# Fitting a nanobody to a strand and helix of pantetheine-phosphate adenylyltransferase

This site on pantetheine-phosphate adenylyltransferase from Eubacteriales posed a mixed chemical problem. Aromatic and aliphatic side chains lay among backbone polar groups and charges of both signs, so a nanobody had to cover greasy surface without stranding hydrogen-bond partners.

Target: MTKKAVITGSFNPVTSGHLFLLEQAQKLFDEVYMVILTNPEKTYKLSLEKRLSLLKDAVKPFDNVKIFAYDGFACDFCLSVGANLMLRGVRNDKDLQYELDLRRQNLEYKGIDTMILVTDEKHKNVSSTYVREHGHE

Starting nanobody: QVQLVESGGGLVQPGGRLRLSCAASGFTDEIQMVQWYRQSPGTERELVAAILIDGDSTDYGDSVKGRFTISRDNAKTTVYLEMNSLKPEDTATYYCSASTSSRTYWGRGTQVTVSS

Co-folded model of the target and the binder:
Amino acid sequence: MTKKAVITGSFNPVTSGHLFLLEQAQKLFDEVYMVILTNPEKTYKLSLEKRLSLLKDAVKPFDNVKIFAYDGFACDFCLSVGANLMLRGVRNDKDLQYELDLRRQNLEYKGIDTMILVTDEKHKNVSSTYVREHGHE
Amino acid sequence: QVQLVESGGGLVQPGGRLRLSCAASGFTDEIQMVQWYRQSPGTERELVAAILIDGDSTDYGDSVKGRFTISRDNAKTTVYLEMNSLKPEDTATYYCSASTSSRTYWGRGTQVTVSS
């Protein structure tokens, strides 16, 4: 039985917090999908091409990571790959409330549950907005 | 030019059979997953079936399990949806989609109507 986890997000861009989440997921699961969920109705500061390029570069040190850019509901992706669990990270109380609401919706929609991981202290204040404004080298 | 073209739709009586095809061409990235969705007017798209190209793993929506089969040819250019024991509630426009590492592509759809 292959345990599969799905990490969804805009990855606009990918952050050290997302990579922490991936690192923890690989300790618990056999395969990890990192899925950029696309929404043509939304405006993103980084293009999909740029976000994808950064994500592919960031995950190079990791084995058994599959990347998708997916136009559809996260739960439908999970069902399509045989994954019963989404993995999400939280940094603070606001993140947690958002993720609990999303979890409830996903459970009601297709019965896909969410495992929520708390970001450790050194990743706590990193966001895609912070990375865009301050860069990496 | 990337294209996904669905075919095989039509009018069929309850209990009947149809086979839908989704022909893919023009892809520069490797297709990783193909899905069939359906949609009736006034509803959201419903996932019907999915196939992971690497390993041919398949999954189905609850409403069609045991009646529909997704498959692909050995040339990997066409994905099929075999639909058996069709019911009036299967009436919809059926769309295929193909997902790569870079995006999801959609076909234009083919109509299936199940009516006595």

Numbering runs sequentially along each chain, not by an antibody scheme. All structures and effects on binding described here were computed, not measured.

The site combined a target strand, I67 to Y70, with the following loop residue D71, a helix from D76 to V81, and K56 on another helix. The nanobody's CDR1 lay over the aromatic rings, CDR2 met S80 and V81, and CDR3 reached from K56 to D71. Each candidate was compared with the working design, the best so far.

## L52→F

With L52→F in CDR2, the candidate ranked far lower. The binder's leucine had packed against target V81, whereas the phenylalanine variant could not be placed reliably. A rigid ring was probably too bulky for this spot.

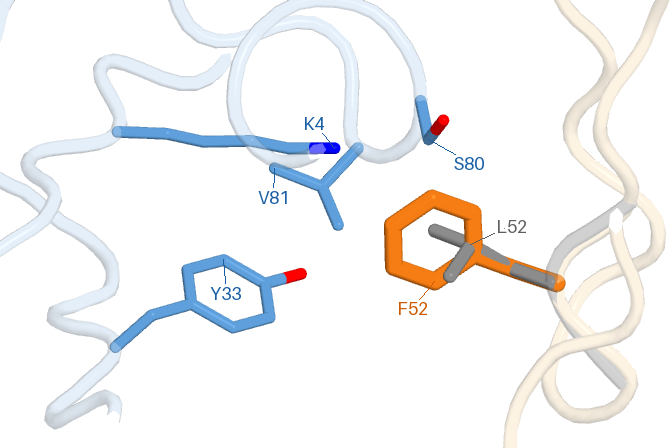
L52→F overlaid on the earlier pose near target Y33, S80 and V81, with the old side chain gray, the new orange and target residues blue. Only one of the repeated predictions is pictured each time, with dashes for its possible hydrogen bonds; the description keeps to bonds found in a majority of the models.

## A50→V, L52→N and S101→R

Combining A50→V, L52→N and S101→R ranked far lower, with no dependable binding geometry. Binder A50 and L52 had rested on target S80 and V81, while S101 hydrogen-bonded to target K56. Crowding, lost hydrophobic contact or repulsion between arginine and lysine could each have contributed.

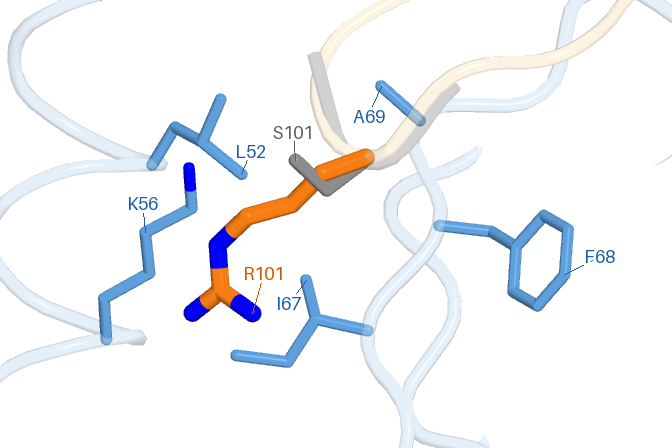
S101→R overlaid on the earlier pose near target K56, I67 and A69.

## I53→L, S101→E and R103→Y

I53→L, S101→E and R103→Y ranked higher and became the working design. In CDR3, E101 replaced the serine's hydrogen bond with a salt bridge to target K56, packed on K56 and I67, and paired its backbone with A69. Binder D59 also gained contact with target L79. Position 53 made no consistent contact either way, and 103 still only grazed target A69. The glutamate offered the most visible explanation, but was not tested alone.

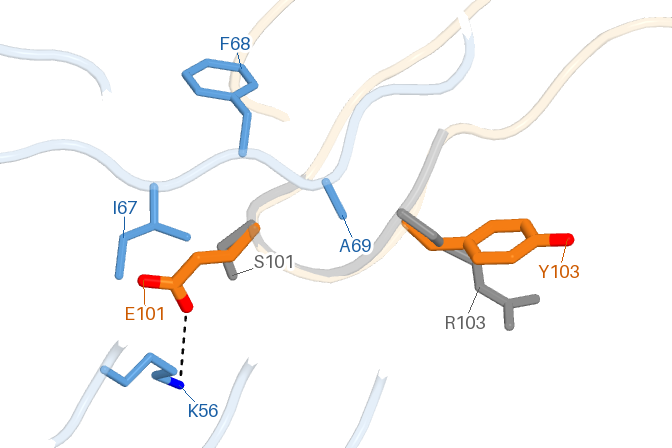
S101→E and R103→Y beside target K56, I67 and A69.

## Q35→H, D59→I and E101→F

The candidate carrying Q35→H, D59→I and E101→F ranked far lower, and its placement was uncertain. It gave up the salt bridge, the aspartate lying against target L79 and S80, and a CDR1 glutamine that had hydrogen-bonded to both Y70 and S80. Histidine may have been unable to span that pair.

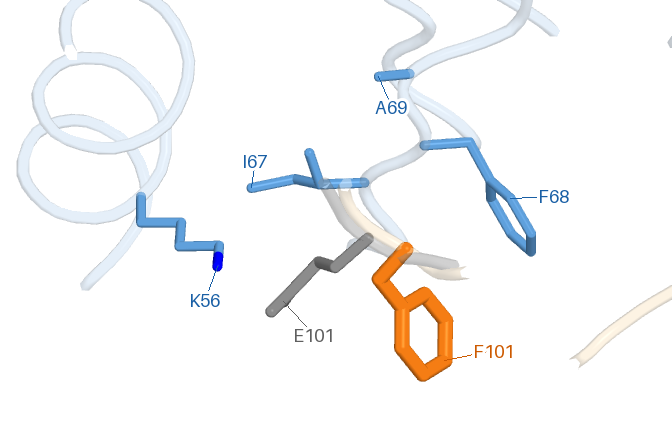
E101→F beside target K56, I67 and F68.

## L52→K, S99→G and S102→V

L52→K, S99→G and S102→V also ranked far lower, without a credible pose. Lysine brought charge to the position facing target V81, and glycine removed the side chain touching F68. Either seemed a likelier cause than replacing binder S102, which had been peripheral.

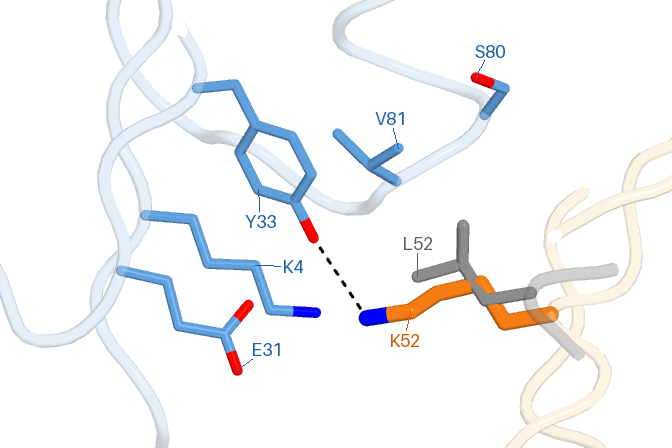
L52→K near target K4, Y33 and V81.

## T100→N, E101→A and Y103→F

The ranking fell with T100→N, E101→A and Y103→F. Binder N100 kept the backbone bond to target A69, and F103 remained marginal. A101 still touched target I67 but lost K56 and its own bond to A69, which plausibly accounted for the decline.

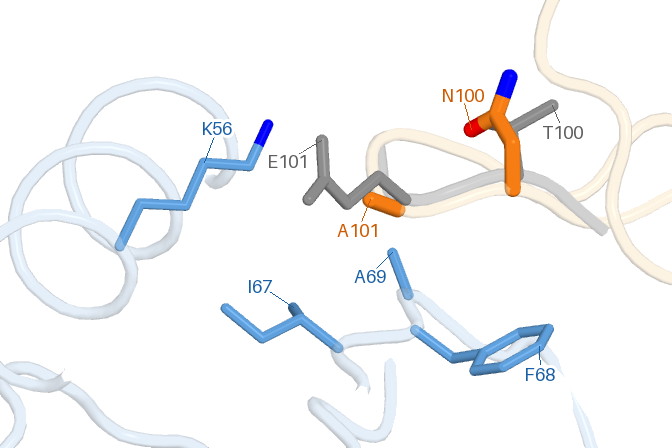
E101→A and T100→N beside target K56, I67 and A69.

## D59→M

On its own, D59→M in CDR2 ranked higher and was carried forward. Both side chains packed against target L79 and S80, so the partners were unchanged. Methionine probably suited the leucine better, sparing the cost of partly burying a carboxylate.

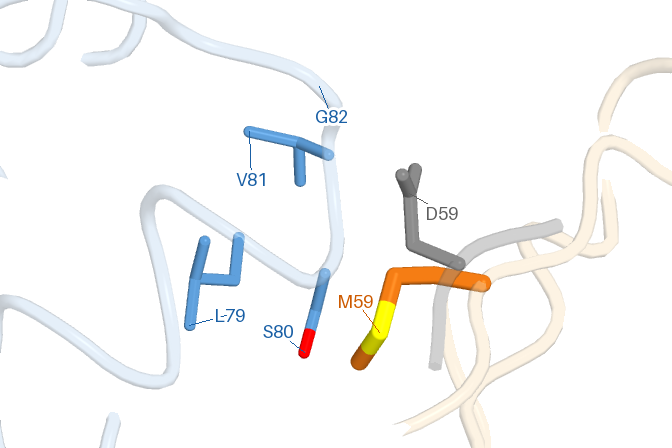
D59→M beside target L79 and S80.

## S99→V, E101→S and Y103→M

S99→V, E101→S and Y103→M together ranked higher, giving a new working design. Binder V99 packed on target Y70 as well as F68, although binder M33 lost F68. S101 traded the salt bridge for a hydrogen bond to target K56 and kept I67, while M103 only skimmed A69. Valine's fit against the rings may have driven the gain; evidently the salt bridge was dispensable here.

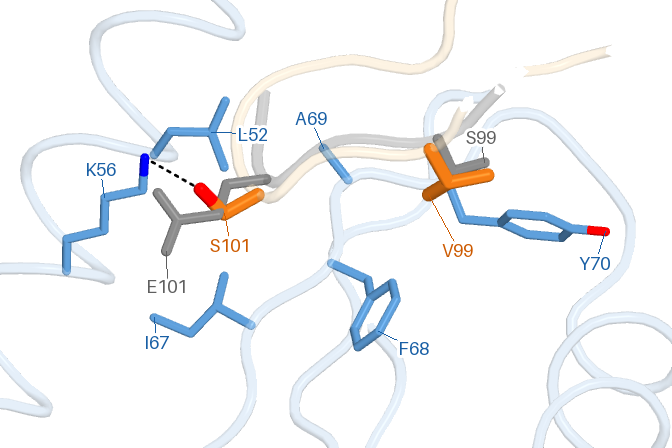
E101→S and S99→V beside target K56, F68 and Y70.

## Q32→F, T100→W and S102→D

Introducing Q32→F, T100→W and S102→D sent the ranking far lower and left the pose unresolved. Binder Q32 had hydrogen-bonded to the backbone of target I67, which a phenyl ring cannot do. Tryptophan may have crowded the backbone pairing with target A69. Aspartate, replacing a serine now bonded to target K56, offered a complementary charge but did not rescue the combination.

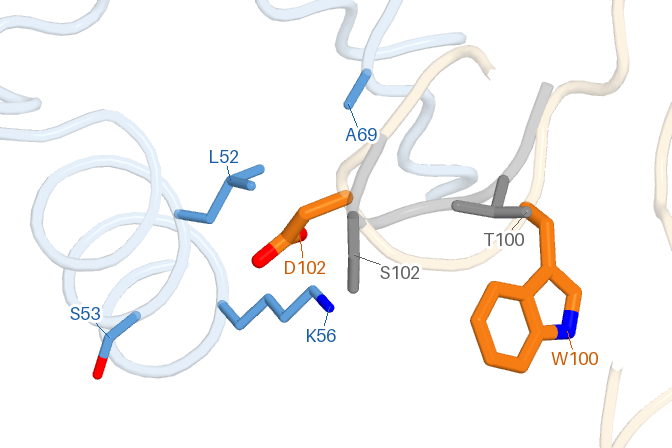
S102→D and T100→W overlaid on the earlier pose near target K56 and A69.

## Q32→N, S102→E and T104→S

Q32→N, S102→E and T104→S ranked far lower, even though E102 formed a salt bridge with target K56. The shorter N32 still touched target F68 but missed the I67 backbone, and S104 held D71 but lost its bonds to A69. Binder M33 and S101 also lost packing on Y70 and I67, respectively. The charge pair apparently could not offset a looser grip on the strand.

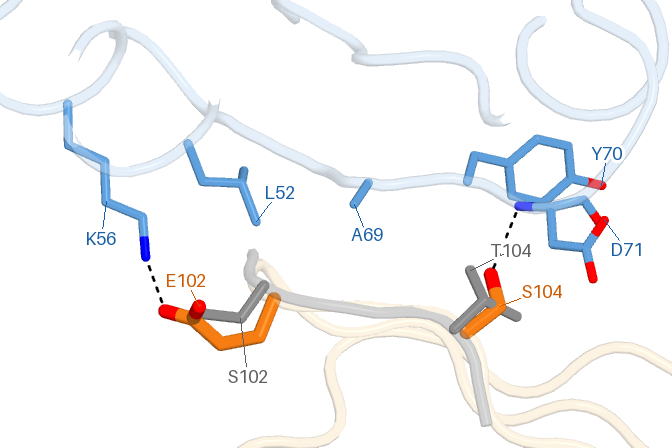
T104→S and S102→E beside target K56, A69 and D71.

## Q32→A, M33→S and M103→Y

With Q32→A, M33→S and M103→Y, the candidate ranked far lower and had no convincing pose. Tyrosine at 103 had been tolerated before, pointing suspicion at CDR1. Alanine could not bond to the target I67 backbone as glutamine had, and serine was probably too small to replace methionine across Y70, F77 and S80.

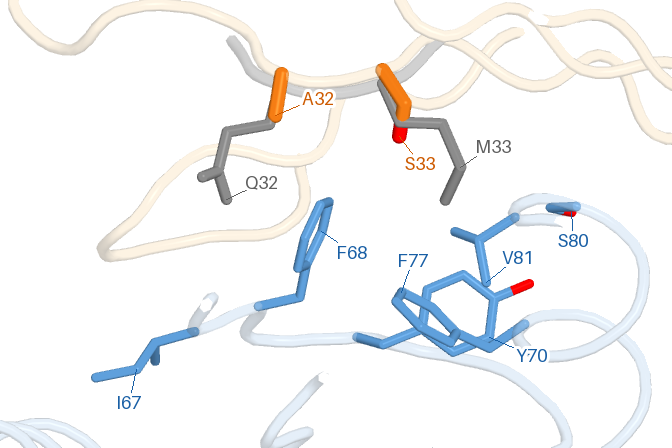
M33→S and Q32→A overlaid on the earlier pose near target I67, Y70 and F77.

## S101→G, S102→T and T104→V

The CDR3 edits S101→G, S102→T and T104→V ranked far lower, with no trustworthy placement. Both serines had hydrogen-bonded to target K56. Valine preserved the shape of binder T104 but lacked its hydroxyl, a likely loss beside the backbone of target A69 and D71.

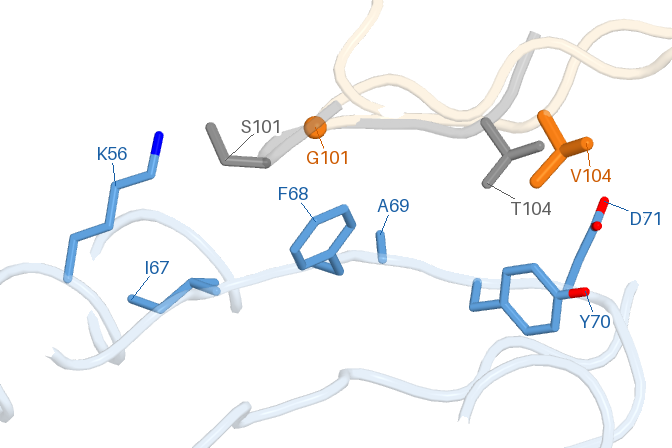
T104→V and S101→G beside target K56, A69 and D71.

## M59→G, T100→S and S101→N

M59→G, T100→S and S101→N ranked about level, so the working design stayed. Binder G59 exchanged side-chain packing for a backbone bond to target S80, while framework Y37 gained a bond to D76 and L47 reached L79. CDR3 loosened: S100 and N101 made only glancing contact, V99 lost target F68, and T104 lost hydrogen bonds to the A69 and D71 backbone. Gains on the helix seemed to balance losses on the strand.

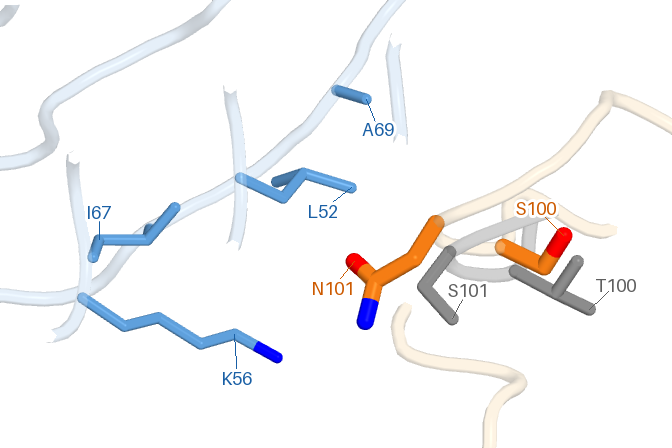
S101→N and T100→S near target K56, I67 and A69, with the earlier binder overlaid on the new pose.

## S101→Y, S102→T and T104→H

A far lower ranking followed S101→Y, S102→T and T104→H. Binder Y101 packed on target F68, but neither it nor T102 bonded to K56. H104 touched target Y70 and held D71 while losing A69. Binder Q32 and T100 lost their bonds to the strand, and M33 left Y70, suggesting that the rings displaced their neighbours.

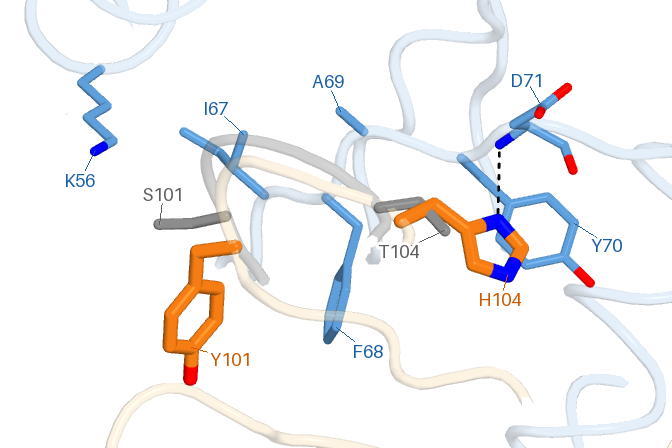
T104→H and S101→Y beside target F68, Y70 and D71.

## Q35→H, A50→S and T104→V

Q35→H, A50→S and T104→V ranked far lower and yielded no reliable complex. The candidate replaced the glutamine bridging target Y70 and S80, added polarity against S80, and removed the hydroxyl near A69 and D71. Their separate costs could not be resolved.

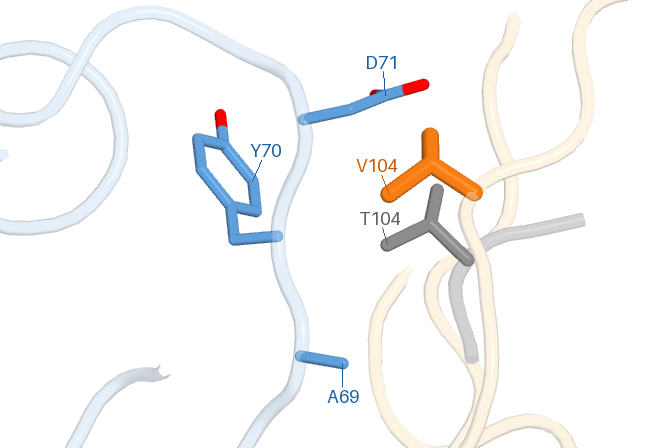
T104→V beside target A69, Y70 and D71.

## S101→D, S102→N and T104→D

Making S101→D, S102→N and T104→D left the candidate far lower, its orientation undetermined. The two serines bonded to target K56 were gone, though both replacements could in principle accept its hydrogen bonds. Binder D104 was more suspect, putting negative charge where threonine had packed on target D71.

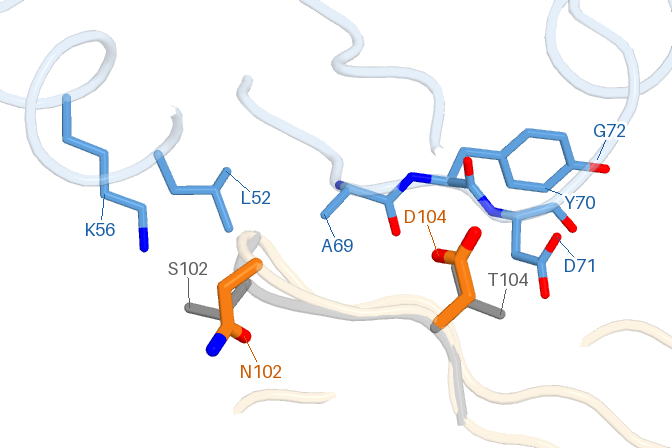
T104→D and S102→N overlaid on the earlier pose near target K56 and D71.

## T100→P, S101→G and T104→W

T100→P, S101→G and T104→W ranked far lower. Proline, which has no backbone NH, lost the pairing with target A69, and G101 let go of K56 and I67. W104 packed on target Y70, which binder M33 lost, but made none of threonine's hydrogen bonds. CDR3 appeared to have lost its polar anchoring.

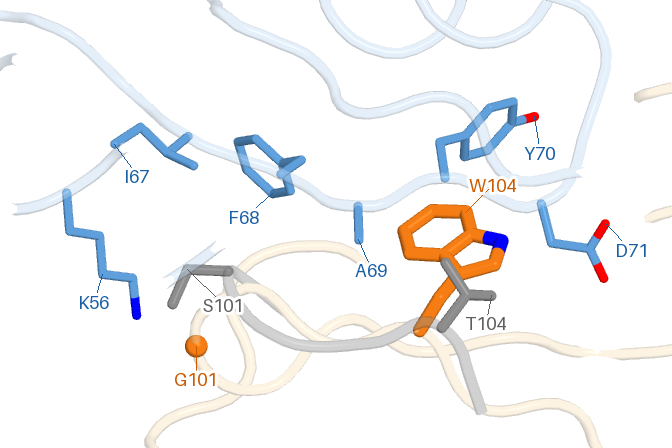
T104→W and S101→G beside target K56, Y70 and D71.

## V99→L

The single edit V99→L ranked lower despite reaching more of the target, adding F77 to F68 and Y70. Binder M33 shifted from Y70 to F68, and Y37 gained a bond to target D76. The longer leucine may have competed with M33 for the same aromatic surface.

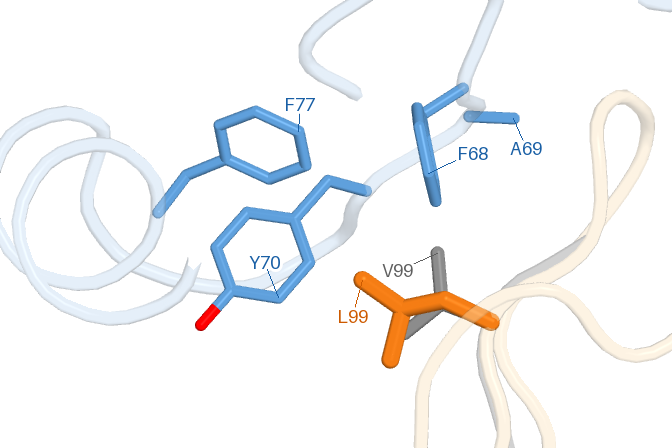
V99→L beside target F68, Y70 and F77.

## What the predictions favor

The best design came from the S99→V, E101→S and Y103→M candidate. It ranked far higher than the start, had a confidently predicted interface, and differed by I53→L, D59→M, S99→V and R103→M.

Final nanobody: QVQLVESGGGLVQPGGRLRLSCAASGFTDEIQMVQWYRQSPGTERELVAAILLDGDSTMYGDSVKGRFTISRDNAKTTVYLEMNSLKPEDTATYYCSAVTSSMTYWGRGTQVTVSS

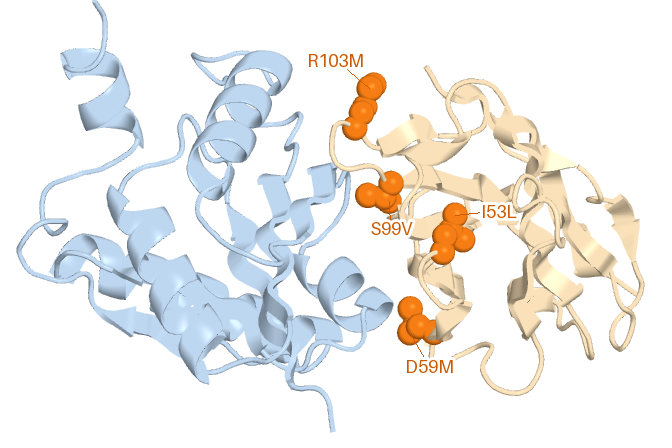
The final complex, with the target pale blue, the binder pale orange and side chains changed from the start as orange spheres.

The predictions favored well-sized hydrophobic side chains: binder M33 and V99 on the target's aromatic cluster, L52 on V81, and M59 on L79 and S80. Single edits supported methionine over aspartate at 59, and warned against phenylalanine at 52 and leucine at 99.

Around that core, they favored keeping the hydrogen bonds. Binder Q32, T100 and T104 held the target backbone, Q35 bridged Y70 and S80, and framework Y37 and W106 bonded to Y70 and D71. Every candidate replacing Q32, Q35 or T104 ranked far lower, though always with other edits. Target K56 was adequately served by serines at binder 101 and 102, while 53 and 103 contributed little direct contact. The exchange to avoid was giving up hydrogen bonds along the strand for added bulk or a salt bridge.